A binder for the KaiB domain-containing protein from Verrucomicrobiaceae faces a surface where greasy side chains lie among charged ones, across helices, strands and loops. Covering nonpolar groups releases water, but burying a charge without a partner is costly. The candidate is a 93-residue minibinder.

Target sequence: MSDALPPPSAFESLAAASAGQAGSRYLLRLYIAGPTVQSTRALVNLRKICEEHLRDRYDLEVFDLLEHPEMAQADQIIAAPTTVRISPGPVRRLIGDLSDTARVLRSLDLGPTLPAAS

Starting binder sequence: MIDLEIELKENKDYKYVEGKFKLDSDKEYSVKAMAFEDEGKNLIVFLLRNKKGKPYFGFAEVPLDKKITVEVLIEALKKFVELFIKKYKKEEQ

Co-folded model of the target and the binder:
Amino acid sequence: MSDALPPPSAFESLAAASAGQAGSRYLLRLYIAGPTVQSTRALVNLRKICEEHLRDRYDLEVFDLLEHPEMAQADQIIAAPTTVRISPGPVRRLIGDLSDTARVLRSLDLGPTLPAAS
Amino acid sequence: MIDLEIELKENKDYKYVEGKFKLDSDKEYSVKAMAFEDEGKNLIVFLLRNKKGKPYFGFAEVPLDKKITVEVLIEALKKFVELFIKKYKKEEQ
Repeated sequence: MSDALPPPSAFESLAAASAGQAGSRYLLRLYIAGPTVQSTRALVNLRKICEEHLRDRYDLEVFDLLEHPEMAQADQIIAAPTTVRISPGPVRRLIGDLSDTARVLRSLDLGPTLPAAS
Repeated sequence: MIDLEIELKENKDYKYVEGKFKLDSDKEYSVKAMAFEDEGKNLIVFLLRNKKGKPYFGFAEVPLDKKITVEVLIEALKKFVELFIKKYKKEEQ
């Protein structure tokens, strides 16, 4: 079938965010165990939340524990999908598909300014 | 010319297409393309990474009435890789 798909727009957007502001950024990791429906939903939701609330103030990494099982022990991941705020400290974790935006923002302490040490 | 190796990955929990390619003879990348057909959304989700580098991700919207087949995933993955390579070459300038 020859129908063209639109180009992935988030790829271009991610590159601009990575070149954004120095010094005041959240580092978030999403751990998945294969690209299941629940894991893919988590990624879709997390990207939307970050772009709506943290534009230009975040870095997002996605790791598949089937490819990197050593990271489960390192970051104490007991279920997938799990999202971790690596930086700023302290580390915060949230299990699940991130469908409740308010809960995500509260649980990972994400806001318009970086949190002070808590 | 980019040698893109493509493989279908499937089990009871998921189905996605994976591509592997090299740039600059020493940078190896893998990219996954997977369908997301849930919650009134019809998307292809891409995860691209090199072995040690920062991952990239992307999304392509698909019309709600179009089924995302393996052939669609392969076509989308090739297009995403082309966009990544174009971006990569711009950043080297």

Every structure and every shift in binding here comes from computation, with no measurement to confirm it. Each round alters the template, the best binder so far.

## Round 1: E39L

Binder Glu39 sits in a loop and has no assignable contacts, since the starting design has no reliable pose. Will the target be held less tightly after E39L?

Prediction: Yes, less tightly, so the template stays. The leucine variant also lacks a dependable placement, leaving no contacts to explain the loss.

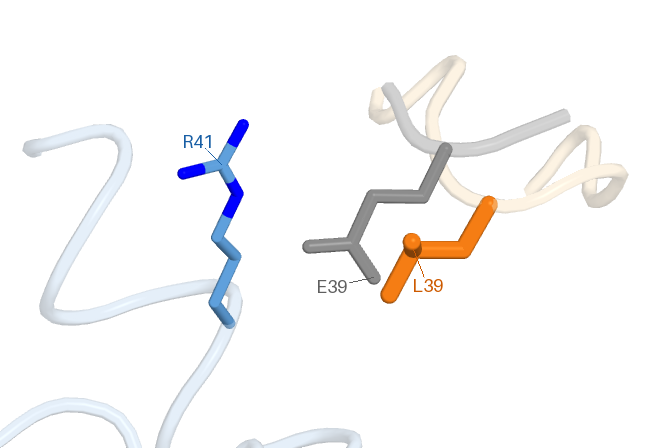
E39L beside target Arg41, with the old side chain gray, the new one orange and target residues blue. Only one of the repeated predictions is pictured each time, with dashes for its possible hydrogen bonds; the discussion ignores those that don't recur across predictions.

## Round 2: F57H

Binder Phe57 lies in strand 5, its partners likewise unknown. Does F57H make the binder stick better?

Prediction: Yes, binding improves greatly, and this becomes the template. A credible pose emerges, with His57 against target Glu12, Leu60 and Val62. Histidine keeps a flat ring but adds polar nitrogens, which may suit a spot where an acid borders hydrophobic side chains.

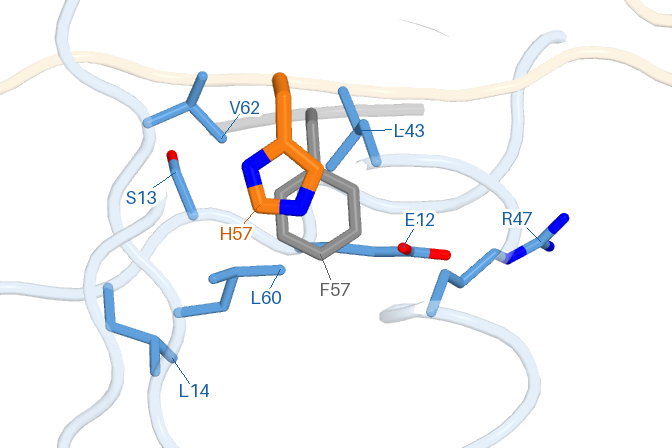
F57H among target residues including Glu12, Leu60 and Val62.

## Round 3: F36H/K66F

Binder Phe36, in strand 3, rests on the target helix at Thr40, Arg41 and Val44, while loop residue Lys66 has no lasting contact. With F36H/K66F as the only difference, would binding remain the same?

Prediction: No, it would decrease, and the template stands. His36 keeps the same partners and Phe66 reaches target Ala4, but the pose moves. Binder Glu39 loses its salt bridge to target Lys48, and binder Glu18 nears the like-charged target Glu67. Those costs may outweigh the new packing, though neither change can be blamed alone.

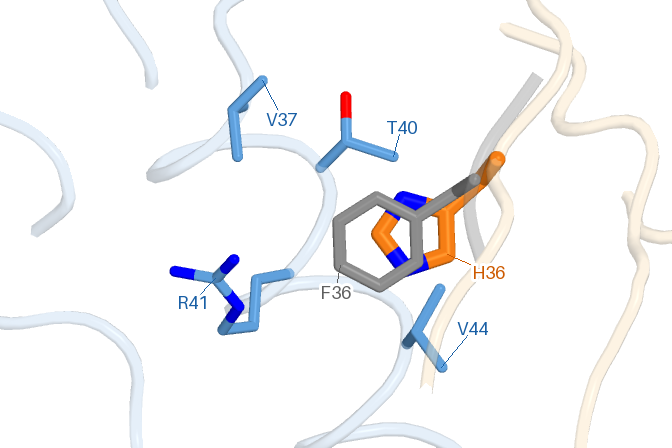
F36H with target Val37, Thr40, Arg41 and Val44.

## Round 4: V62Y/A76Y

Binder Val62, in a loop, lies against target Leu5, which Ala76 in helix 1 only grazes. At a best estimate, does V62Y/A76Y strengthen, weaken or preserve binding?

Prediction: It weakens binding, and both changes are dropped. Tyr76 now packs against Leu5, but Tyr62 merely brushes target Asp3. Farther off, contacts with target Pro35, Thr40 and Val44 are lost, suggesting that two large rings here disturb the fit elsewhere.

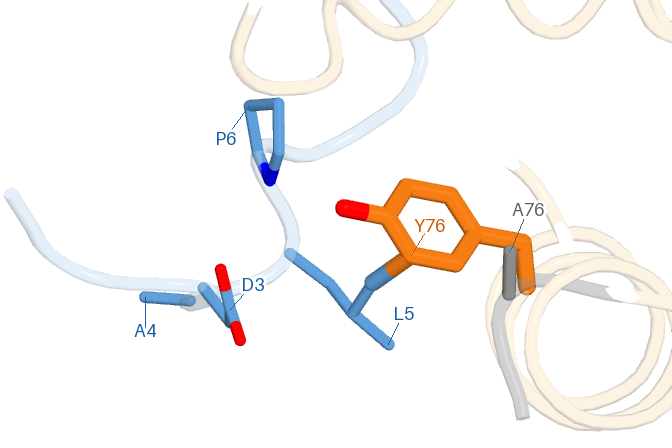
A76Y near target Asp3, Ala4, Leu5 and Pro6.

## Round 5: F36D/R49P

Binder Phe36 covers target Thr40, Arg41 and Val44, and Arg49 in strand 4 forms a salt bridge with target Glu67. Will the grip be looser after F36D/R49P?

Prediction: Yes, looser, so the template is unchanged. Asp36 retains only Val44, and Pro49 touches Glu67 without pairing charges. The pose shifts, and binder Asp38 and Glu39 lose their bridges to target Lys48. Either the missing ring or the proline, which lacks the backbone NH that strands use for pairing, could contribute.

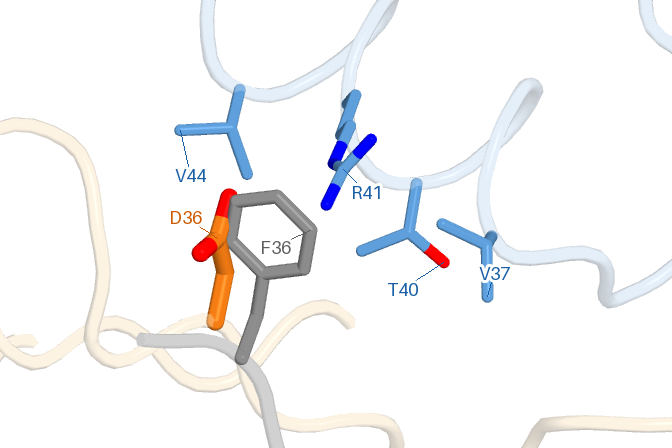
F36D facing target Val37, Thr40, Arg41 and Val44.

## Round 6: L47V

Binder Leu47, in strand 4, packs against target Val62. Would L47V help the binder hold on?

Prediction: No, it makes binding far worse and is discarded. The complex no longer has a trustworthy pose. Valine is one carbon shorter and branches nearer the backbone, so it plausibly cannot fill the space leucine occupies.

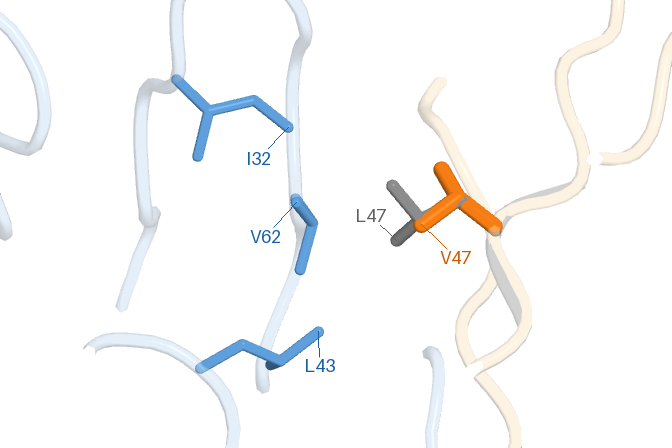
L47V laid onto the earlier design's pose, with target Ile32, Leu43 and Val62.

## Round 7: A76V

Binder Ala76, in helix 1, makes only glancing contact with target Leu5. If A76V were the sole difference, would binding hold steady?

Prediction: No, it would fall, so alanine stays. Val76 does pack against Leu5, and the contacts do not explain the decline. As with Tyr76, a larger residue reaches Leu5 without a better result, perhaps because the helix has little room here.

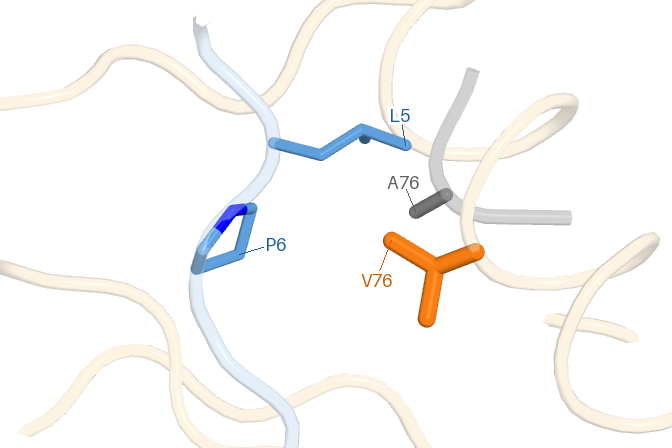
A76V next to target Leu5 and Pro6.

## Round 8: P55W/L83V

Binder Pro55, in a loop, meets target Val62 and Phe63, while Leu83 in helix 1 meets target Pro8 and Phe11. Is P55W/L83V likely to strengthen, weaken or preserve binding?

Prediction: It weakens binding, and the template remains. Trp55 extends to target Asp64 and Glu67, and Val83 keeps both partners. Binder Asp38 gains a salt bridge to target Arg41 but leaves Val44, and binder Glu39 parts from target Lys48. The wider footprint may come at the price of a poorer fit along the target helix.

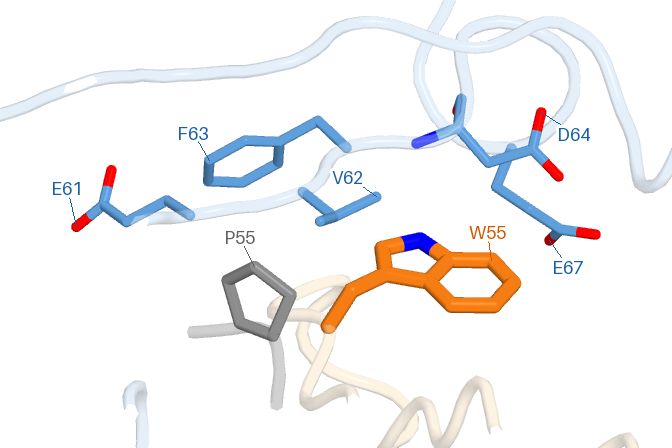
P55W with target Val62, Phe63, Asp64 and Glu67.

## Round 9: E7K/Y14L

Binder Glu7, in strand 1, has no regular partner. Loop residue Tyr14 lies on target Pro35, Thr36 and Val37, and hydrogen-bonds to Thr40 and the Pro35 backbone. Will the target be bound less tightly after E7K/Y14L?

Prediction: No, more tightly, and both changes enter the template. Leu14 keeps the packing without the hydrogen bonds, Lys7 makes no steady contact, and binder Tyr56 gains contact with the target's own Leu14. Nonpolar cover may be all this loop needs, although the charge reversal could also contribute.

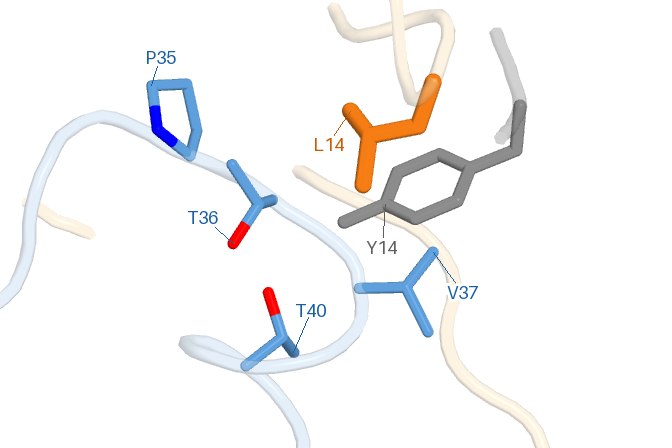
Y14L against target Pro35, Thr36, Val37 and Thr40.

## Round 10: V45L/E61A

Binder Val45, in strand 4, sits on target Thr40, and Glu61 in strand 5 skims target Ala10. Does V45L/E61A make the binder stick better?

Prediction: No, binding becomes much worse, and the template is kept. Leu45 trades Thr40 for target Leu43, while Ala61 hardly reaches target Arg47. The pose moves, sacrificing contacts with target Pro35, Val44 and Glu67. Extra bulk at position 45 may displace the sheet, but removing an acid near basic target residues could matter too.

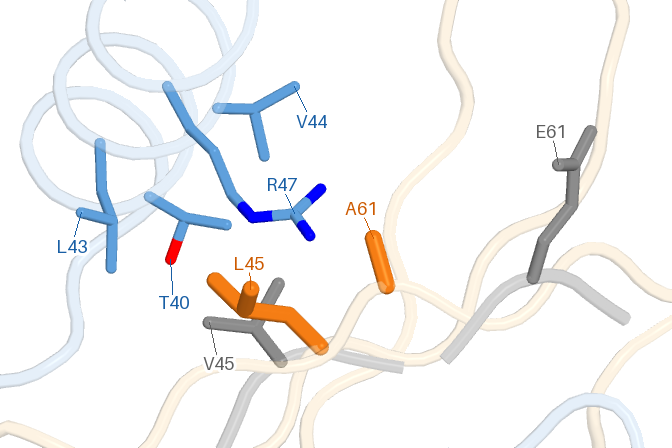
V45L/E61A with target Thr40, Leu43, Val44 and Arg47.

## Round 11: F36Y/E61D

Binder Phe36 spans target Thr40, Arg41 and Val44, and Glu61 is only just in reach of target Ala10. Would binding stay the same with F36Y/E61D?

Prediction: Yes, about the same, so the template is not replaced. Tyr36 keeps all of phenylalanine's partners, Asp61 grazes target Pro6, and binder Phe59 leaves target Glu12. Retaining a six-membered ring and a negative charge probably explains the tolerance.

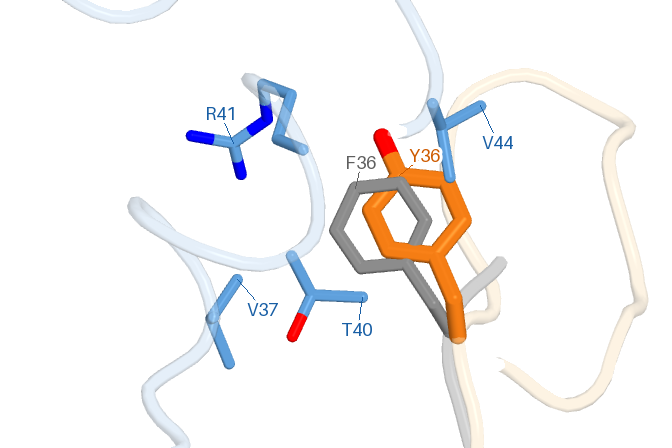
F36Y over target Val37, Thr40, Arg41 and Val44.

## Round 12: M1S/L43M

Binder Met1, at the chain's start, has no persistent contact, and Leu43 in strand 4 touches target Val44. What is the best estimate for M1S/L43M: stronger, weaker or unchanged binding?

Prediction: Stronger, and the pair is carried forward. Ser1 stays unengaged, while Met43 reaches both Val44 and Lys48 of the target. Binder Glu39 bridges to target Arg41, and binder Lys41 packs on Val44 and hydrogen-bonds to Asn45, though binder Phe59 loses some packing. Flexible methionine may follow the helix surface better, but it is not tested alone.

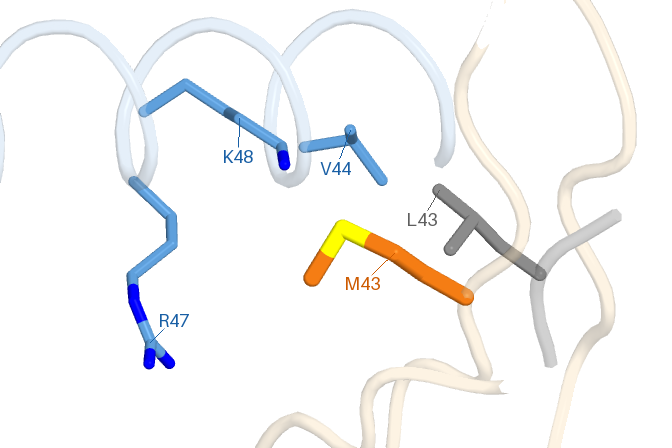
L43M beside target Val44, Arg47 and Lys48.

## Round 13: R49Y/Y56R

Binder Arg49 pairs its charge with target Glu67, and Tyr56 in strand 5 leans on target Ser13. Will binding be less tight after R49Y/Y56R?

Prediction: Yes, less tight, and neither change is kept. Tyr49 touches target Asp64, Glu67 and His68 but cannot form a salt bridge, and Arg56 finds no stable partner. Binder Glu39 and Lys41 also lose helix contacts. As in round 5, removing Arg49 accompanies a decline, hinting that this acidic patch prefers a positive charge.

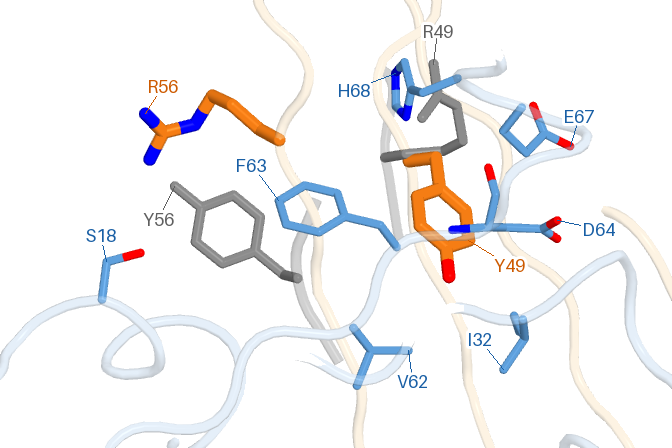
R49Y/Y56R with target residues including Ser18, Asp64, Glu67 and His68.

## Round 14: L83E

In the current template, binder Leu83 in helix 1 packs against target Phe11. Does L83E improve the binder's hold?

Prediction: No, binding stays roughly where it was, and leucine is retained. Glu83 has no steady partner, and as the pose shifts, binder Glu75 and Phe80 leave target Leu5 and Phe11. These contacts with the target's N-terminal stretch seem to contribute little.

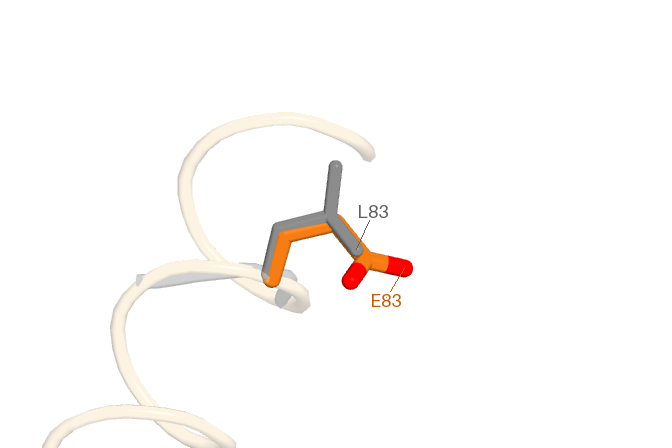
L83E, with the old binder laid onto the new pose and no target residue close enough to draw.

## Round 15: V45I

Binder Val45 now nestles against target Thr40 and Leu43. If V45I were the only difference, would binding be unaffected?

Prediction: No, it would decrease, so valine stays. Ile45 touches target Leu43 and Val44 but gives up Thr40, as Leu45 did. Binder Lys41 loses its hydrogen bond to target Asn45 and approaches the like-charged Lys48, while binder Glu61 switches its salt bridge from Lys48 to Arg47. One added carbon appears enough to upset the fit.

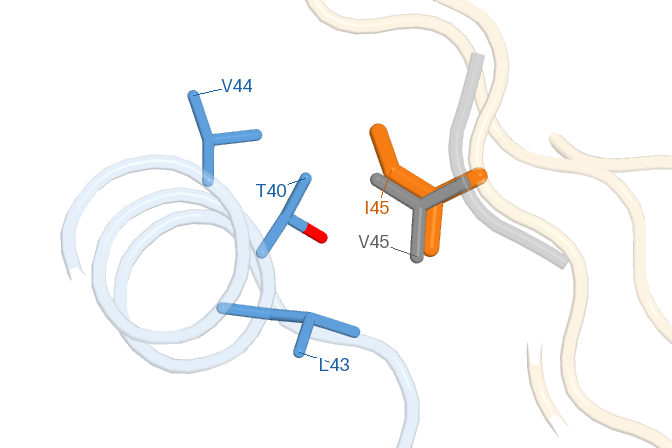
V45I among target Thr40, Leu43 and Val44.

## Round 16: A35H

Binder Ala35, in strand 3, lightly touches target Thr40. Should A35H be expected to strengthen, weaken or preserve binding?

Prediction: It weakens binding, and the template stands. His35 makes no lasting target contact. Binder Phe59 regains target Val44, but Glu39 loses its bridge to target Arg41 and Lys41 its packing on target Val44 and Lys48. The ring may act indirectly, by disturbing neighboring strands.

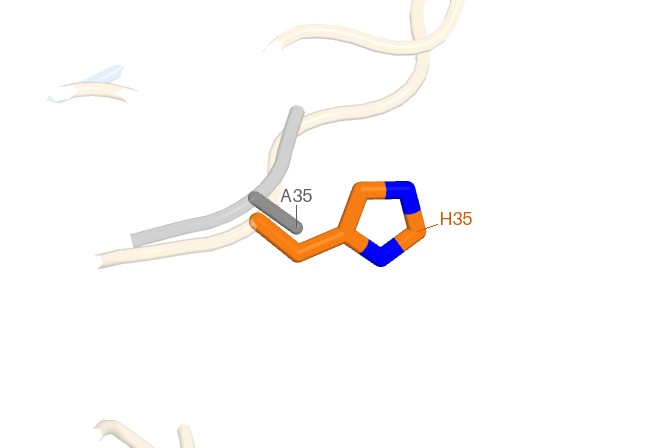
A35H, with no target residue near enough to draw.

## What the target asks of a binder

The best design carries M1S/E7K/Y14L/L43M/F57H. It has a confidently modelled interface and is predicted to bind far better than the start.

Final sequence: SIDLEIKLKENKDLKYVEGKFKLDSDKEYSVKAMAFEDEGKNMIVFLLRNKKGKPYHGFAEVPLDKKITVEVLIEALKKFVELFIKKYKKEEQ

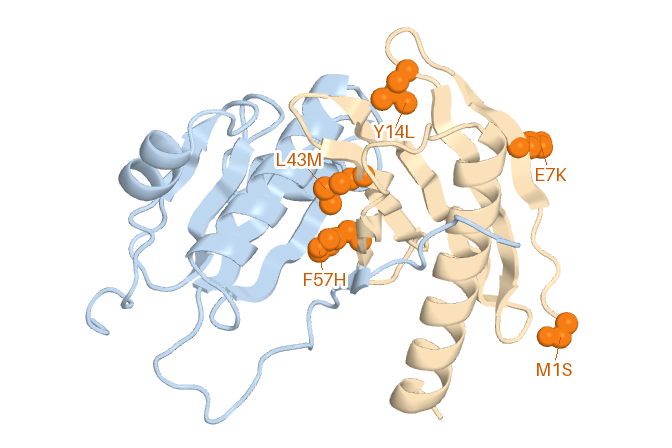
The whole final complex, with the target pale blue, the binder pale orange and side chains that differ from the start as orange spheres.

The predictions favor a closely fitted binder sheet against the target helix from Thr40 to Lys48 and the strand bearing Leu60 and Val62. The clearest preferences, from single changes, are histidine over phenylalanine at binder position 57, and leucine at 47 and valine at 45 over their close relatives. Paired changes suggest phenylalanine or tyrosine at 36, methionine at 43, and leucine at 14 over target Pro35 to Val37.

Around this core, the models favor complementary charges: binder Arg49 facing target Glu67, and acids at binder positions 39 and 61 near target Arg41 and Lys48. Position 83 appears forgiving. The predictions argue against enlarging binder Ala35, Val45 or Ala76, shortening Leu47, or adding bulky rings for peripheral contacts at the expense of those along the target helix.